Q: The target is a protein-tyrosine-phosphatase: MESLHPIRILTVCTGNICRSPVAERLLQAGLDQVLPGAFEVRSAGTRAMVGSPIQPLSADIIRTYGGTPEDFSARQLTSKILRESDLVLTMASHHRGEVLQLDASLLKRTFTIREFARMVTALEERGDAPPSGSDYTQLWRELPARASSVRHLVLAAKSSDNDVADPYKQGAEAYLRMEDELAPAILRILRYARLSMQPS

The starting minibinder is: MVDREIEEALARLLSSDSEEIRELGREVARAVEEFPSRPFNEELLEEILRILRRLRRFRVRFAPDDPELNEAFRALIIYFWPLAIS

The predicted pose of the binder on its target:
Amino acid sequence: MESLHPIRILTVCTGNICRSPVAERLLQAGLDQVLPGAFEVRSAGTRAMVGSPIQPLSADIIRTYGGTPEDFSARQLTSKILRESDLVLTMASHHRGEVLQLDASLLKRTFTIREFARMVTALEERGDAPPSGSDYTQLWRELPARASSVRHLVLAAKSSDNDVADPYKQGAEAYLRMEDELAPAILRILRYARLSMQPS
Amino acid sequence: MVDREIEEALARLLSSDSEEIRELGREVARAVEEFPSRPFNEELLEEILRILRRLRRFRVRFAPDDPELNEAFRALIIYFWPLAIS
């Protein structure tokens, strides 16, 4: 009998206070609505502001969409954290590069969140639904390979279309831009989870 | 019939002194009425995302010092967000 271990998703940005905590908390909340207990979403920073809480404007975004920003402490990305992760979603392309410099074995499980969102959307559009009765562990363990198989179909026209802009030390408009880039990606991933795990 | 909280939020927007807010209120009211009966597809998802973006930006622009309007926008955002993943 296979383990009932949660699928571990890691979100990564630089400081671990603006971008990756929003992705962490909103993905966790949404995935818990799809299948409680099936997912564990955490975050880390490539140069983290260790110990810091989520920045106030990011916390506001989390609360608005039904997430919980409390009980958070920024932490430094390590090789151990990476090895414990089934999927790594970075906020920008340079974060993906930093993850791979730290542990190259993560290559096939590390994507920018915006590209990954386009990949799962393409999988949905192709009708590549899993067979009825598939368990979520097998589905999500295989998902990185399936996402990579459609990379050529969803290449960004501009490299910046893979990135979520850093709002740190900028005003509310920068956080709105961050939200405009990040929230649709989160929604596409949550939609994929709901559709792929929907009973028939 | 939609939730009373959503009806109250729409009424707040539709009664605003700002024509921009009233126009958004009319657009959102039509969406609340129509979206639940439409087949869920990419077109509907894009429309939901556009409405969410407008609600978020209007909330920041018009409601920072108006708690009732701020809550009206928040209630509408909370209404549409789950529709995007249904």
């Amino acid at each position: 009998m296979e383990s009932l271990h949660p699928i571990r998703i890691l979100t990564v940005c630089t400081g671990n206070i603006c971008r990756s905590p929003v992705a962490e908390r909103l993905l966790q909340a949404g995935l818990d609505q799809v299948l409680p207990g099936a997912f564990e979403v955490r975050s880390a920073g490539t140069r983290a502001m260790v110990g810091s809480p989520i920045q106030p404007l990011s916390a506001d975004i989390i609360r608005t969409y039904g997430g919980t920003p409390e009980d958070f402490s920024a932490r430094q990305l390590t090789s151990k954290i990476l090895r414990e992760s089934d999927l790594v979603l970075t906020m920008a392309s340079h974060h993906r590069g930093e993850v791979l410099q730290l542990d190259a074995s993560l290559l096939k499980r590390t994507f920018t969140i915006r590209e990954f969102a386009r990949m799962v959307t393409a999988l949905e559009e192709r009708g590549d639904a899993p067979p009825s009765g598939s368990d979520y562990t097998q589905l999500w363990r295989e998902l990185p390979a399936r996402a990579s198989s459609v990379r050529h179909l969803v290449l960004a026209a501009k490299s910046s279309d893979n990135d979520v802009a850093d709002p740190y030390k900028q005003g509310a408009e920068a956080y709105l831009r961050m939200e405009d880039e990040l929230a649709p990606a989160i929604l596409r991933i949550l939609r994929y989870a709901r559709l792929s795990m929907q009973p028939s | 019939m939609v939730d009373r909280e959503i009806e109250e939020a729409l009424a707040r927007l539709l009664s605003s002194d700002s024509e921009e807010i009233r126009e958004l209120g009319r657009e959102v009211a039509r969406a609340v009425e129509e979206f639940p009966s439409r087949p869920f597809n990419e077109e509907l998802l894009e429309e939901i995302l556009r409405i969410l973006r407008r609600l978020r930006r209007f909330r920041v622009r018009f409601a920072p010092d108006d708690p009732e309007l701020n809550e009206a926008f928040r209630a509408l955002i909370i209404y549409f967000w789950p529709l995007a993943i249904s």

A: Nothing here is measured: all structures and effects on binding are computed predictions.

Q: In the first round, how does the binder with L45->Q and R53->Q compare with the starting design in predicted affinity?

A: It falls short, so the starting design remains the parent, the best so far. In binder helix 3, L45 rests against target R188, whereas glutamine only grazes that area. Q53 still touches target D180 but loses arginine's salt bridge, and binder E42 loses its bridge to R188. Either substitution could be responsible.

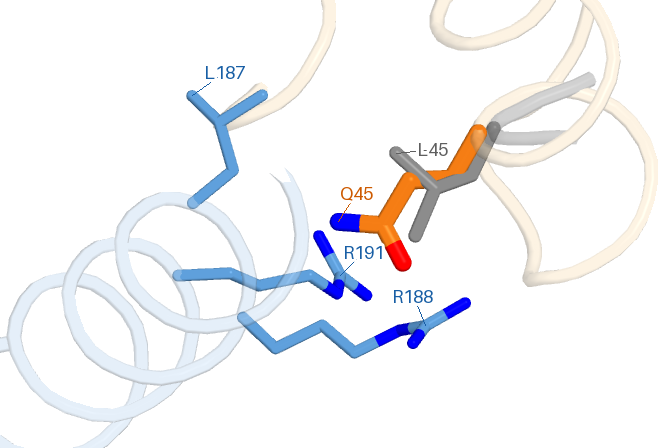
L45->Q near target L187, R188 and R191, with the old side chain gray, the new one orange and target residues blue. In every panel, a dashed line is a polar contact in that particular model; the text goes by what most predictions agree on, which may be fewer bonds.

Q: Would I regret ordering E42->K?

A: Not really; predicted binding is about unchanged, and the parent stays. In helix 3, E42 pairs with target R188 but sits near the like-charged target E125. Lysine pairs with E125 instead, so either charge finds a partner.

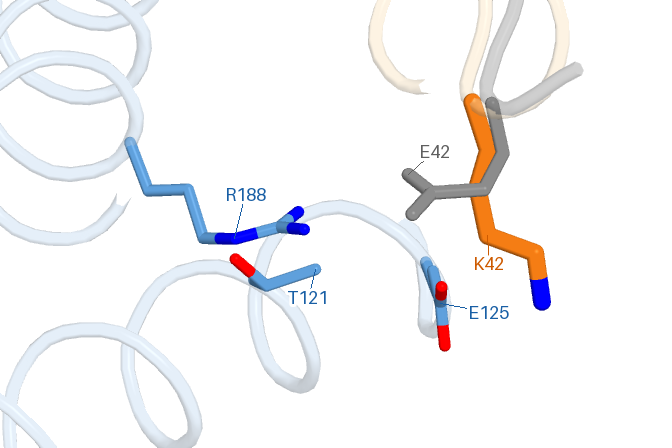
E42->K with target T121, E125 and R188.

Q: Is the R57->E variant predicted to bind more strongly than the parent?

A: No, far more weakly, and it is dropped. In helix 3, R57 forms salt bridges with target E173 and D180. Glutamate keeps the contact with target L176 but loses the bridges, and probably suffers from bringing negative charge to an acidic patch.

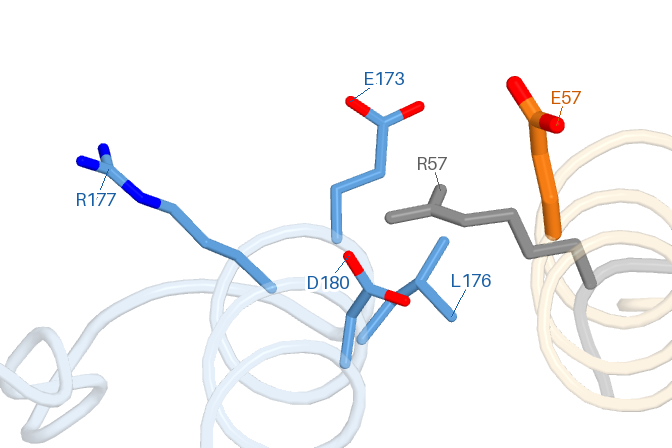
R57->E with target E173, L176, R177 and D180.

Q: Which way does P82->N move predicted binding?

A: Upward, making this the new parent. P82, in helix 4, has no lasting target contact, and asparagine only brushes target Q33. Elsewhere, binder I78 settles against target Y65, while binder R57 loses its bridge to E173. Proline lacks a backbone hydrogen-bond donor, so replacing it may let the helix sit better.

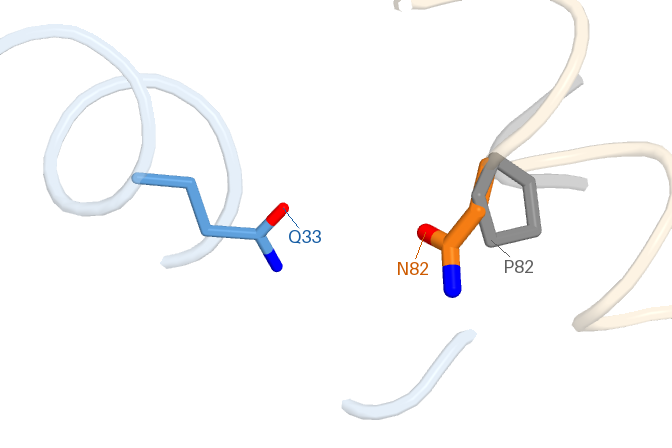
P82->N beside target Q33.

Q: Is F40->Y together with S86->E harmful or helpful to the complex?

A: Neither, in the predictions, and the pair is not kept. Either ring at binder loop position 40 lies against target R191. At the binder's tail, glutamate only skims target R194, as serine does, forming no salt bridge.

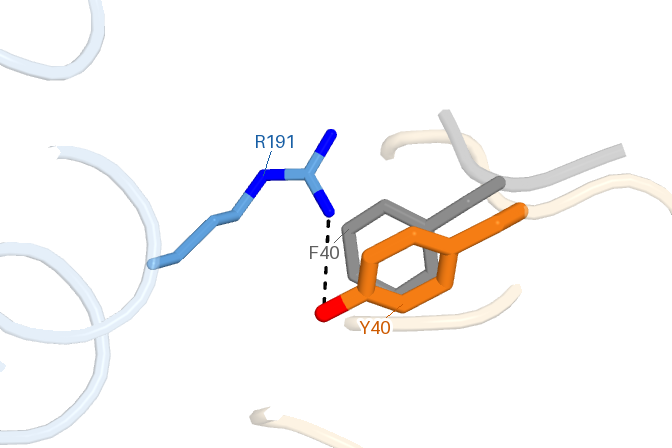
F40->Y beside target R191.

Q: How does L14->K with I77->S compare with the parent?

A: It is predicted to outperform the parent and takes its place. Position 14, in helix 1, makes no persistent target contact with either side chain. In helix 4, I77 presses against target T64 and Y65, which serine touches only lightly. Binder R74 gains a salt bridge to target D60, and binder S86 a backbone hydrogen bond to target R194. A smaller residue may let the helix settle, but the substitutions' effects cannot be separated.

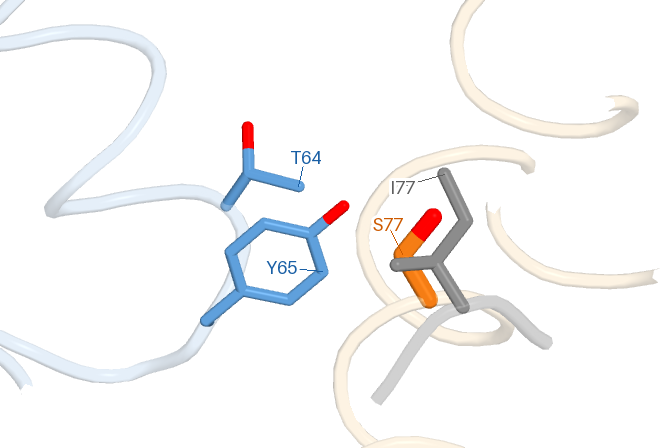
I77->S with target T64 and Y65.

Q: Would ordering F62->Y be a mistake for binding?

A: Not really; the prediction hardly moves, and the parent stands. Neither ring at this helix 3 position engages the target consistently, so the added hydroxyl has no evident partner there.

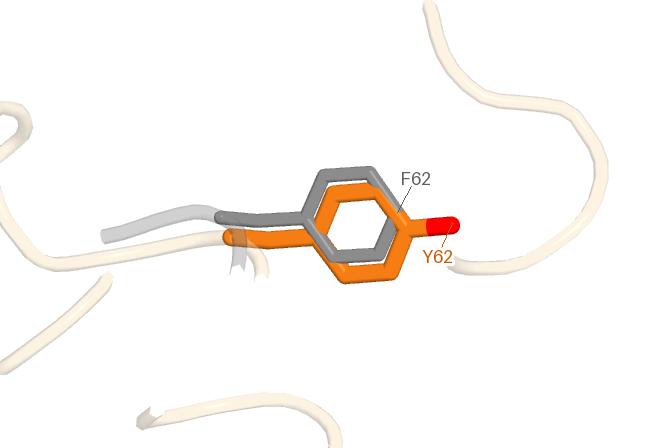
F62->Y, with no target residue close enough to draw.

Q: Does L52->S make a stronger binder?

A: No, a weaker one by prediction, so leucine stays. L52, in helix 3, only grazes target Y65 and L187, and serine loses even that. Binder L49 leaves L187, and binder R59 and R74 lose their bridges to target D60, although R57 regains E173. These scattered changes suggest that leucine's bulk helps position the binding helices.

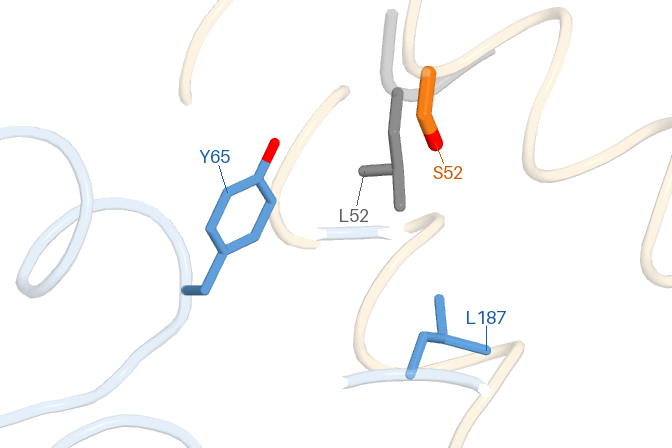
L52->S with target Y65 and L187.

Q: In which direction does L45->F shift binding?

A: Predicted binding improves, and this becomes the parent. Leucine lies against target R188 and R191, while phenylalanine covers P184, L187 and R188. The broad ring plausibly fits this largely nonpolar surface better.

Other contacts shift too. Binder R56 gains a bridge to target D60 but loses its hydrogen bond to Y65, against which binder S77 now rests. Binder R74 bonds to the backbone of target R63, while binder E46 and L49 let go of target R188 and L187, respectively.

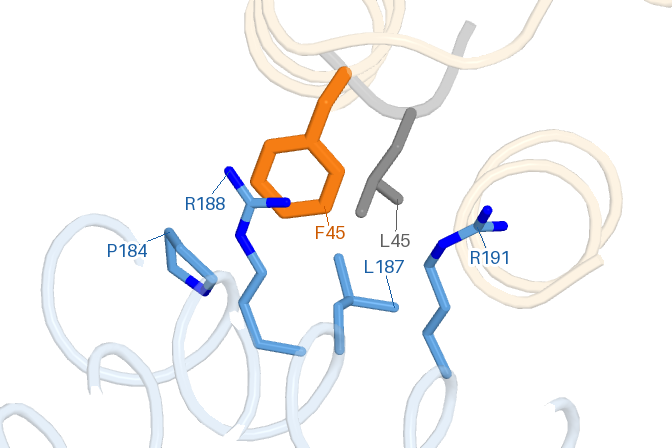
L45->F with target P184, L187, R188 and R191.

Q: Does I85->E help or harm the complex?

A: It is roughly neutral in the model and is not adopted. Near the end of helix 4, isoleucine contacts target L187, L190 and R194. Glutamate keeps L190 and makes a salt bridge and a backbone hydrogen bond with R194, which may offset the lost nonpolar contact.

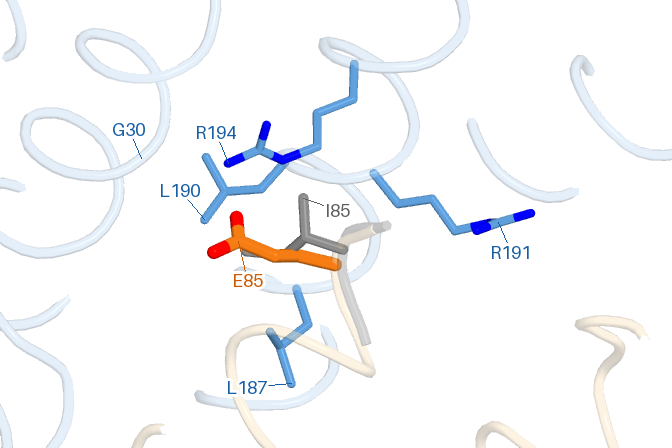
I85->E with target L187, L190, R191 and R194.

Q: How does R56->Q measure up in affinity?

A: It is predicted to match the parent closely, so arginine remains. From helix 3, R56 bridges target D60 and E179 and lies along T64, Y65 and L176. Glutamine keeps only E179, now through a hydrogen bond. Binder R74 picks up D60, perhaps compensating.

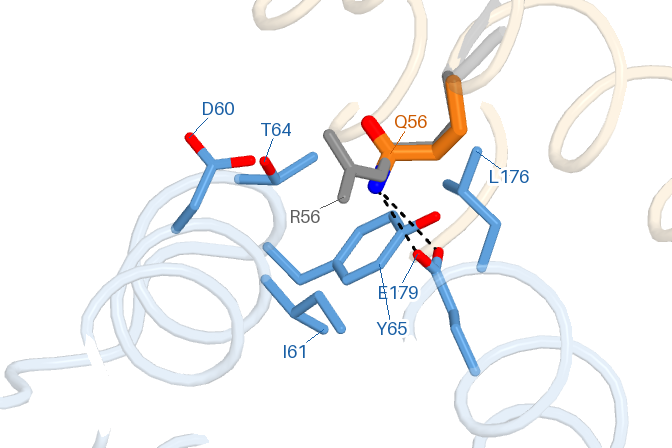
R56->Q with target D60, T64, Y65, L176 and E179.

Q: Is V60->G something I'd regret ordering?

A: Probably; predicted binding gets worse, and valine is retained. Binder V60, in helix 3, sits against target L176, which glycine hardly reaches. Binder R56 also loses L176 and target D60, and binder R53 leaves target D180. New salt bridges, from R56 to D180 and from binder E46 to target R188, do not make up for it. The likely costs are lost hydrophobic contact and a floppier helix.

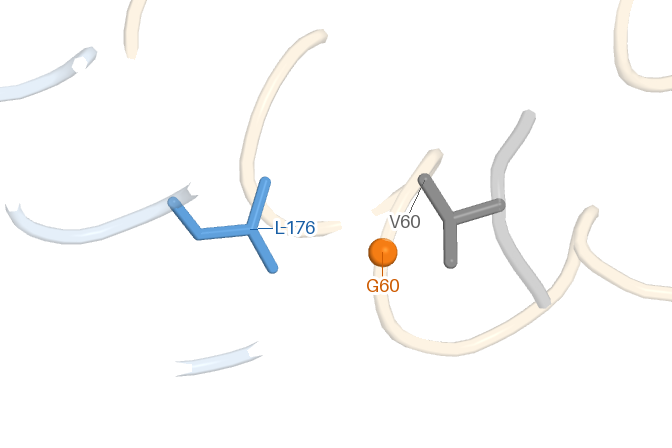
V60->G beside target L176.

Q: Is the F45->Y variant stronger than the parent?

A: No, it is predicted to be equivalent, and phenylalanine stays. Tyrosine still covers target L187 and R188, and trades the nonpolar contact with P184 for a hydrogen bond to its backbone. The shared ring seems to be what matters.

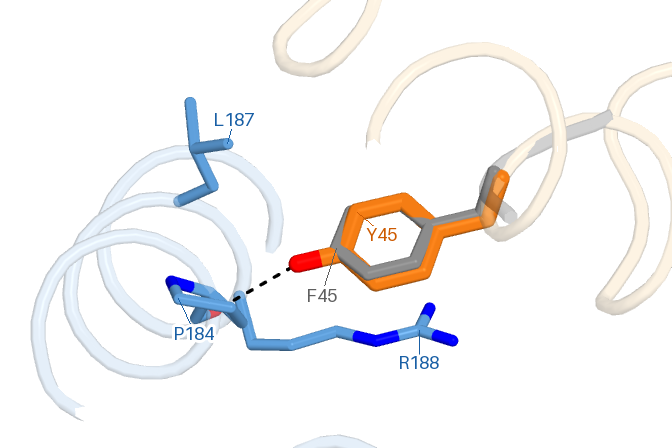
F45->Y with target P184, L187 and R188.

Q: Does R59->F move binding up or down?

A: There is no clear predicted change, so the parent holds. In helix 3, R59 bridges target D60 and hydrogen-bonds to T64. Phenylalanine holds on to neither, and binder R56 loses D60 as well. The contacts do not explain the tolerance, though exposed polar pairs often add little because water competes for them.

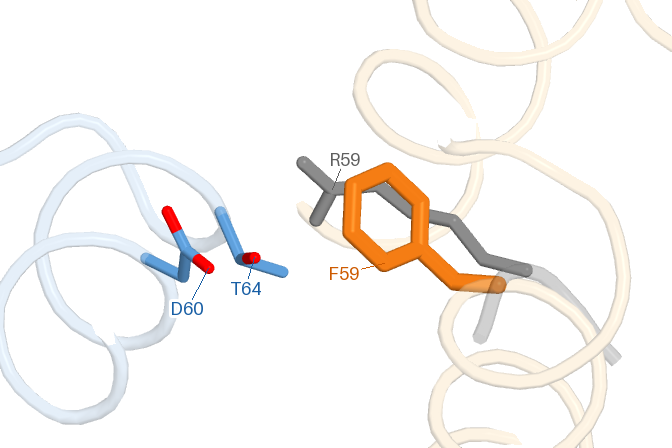
R59->F with target D60 and T64.

Q: Is R56->N with R59->K harmful or helpful?

A: Neither; modelled binding is about level, and the pair is set aside. Asparagine replaces R56's salt bridges and broad contact with hydrogen bonds to target Y65 and E179. Lysine keeps the bond to target T64 but not the bridge to D60. Again, these links to D60 appear dispensable.

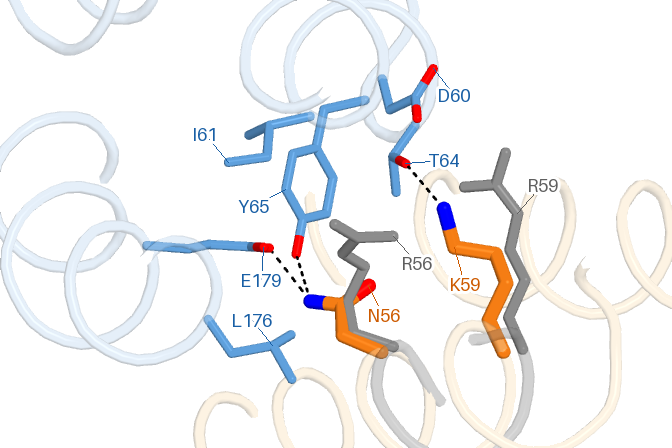
R56->N and R59->K with target D60, T64, Y65, L176 and E179.

Q: Which design is best overall?

A: The one carrying P82->N, L14->K, I77->S and L45->F, with a confidently modelled interface and far better predicted binding than the start: MVDREIEEALARLKSSDSEEIRELGREVARAVEEFPSRPFNEELFEEILRILRRLRRFRVRFAPDDPELNEAFRALSIYFWNLAIS

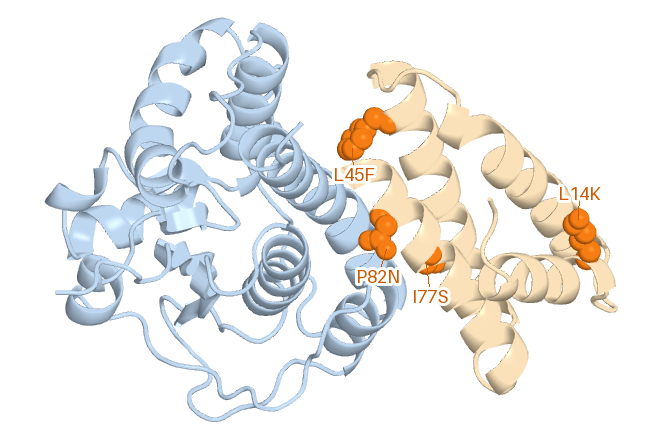
The final complex, with the target pale blue, the binder pale orange and side chains that differ from the start as orange spheres.

Q: What does this target want from a binder?

A: The predictions favor nonpolar contact from helices 3 and 4, with a well-placed positive charge. They prefer an aromatic ring at binder position 45, over target P184, L187 and R188, and arginine at 57, facing target D180. Binder V60 covers target L176, and L52 seems to provide support. Binder W81 lies against target L26, Y65, A183, I186 and L187, though its importance is untested by substitution.

In helix 4, asparagine is favored over proline at 82, and serine suits 77, at least alongside K14. Binder positions 42, 59, 62 and 85 accept the alternatives tried, as do 40 and 86 together, and 56 works with polar side chains that reach target E179.

Above all, the predictions argue against glutamate at binder position 57. They also disfavor serine at 52, glycine at 60, and glutamine at 45 and 53 together. An extra salt bridge or hydrogen bond does not by itself promise better predicted binding.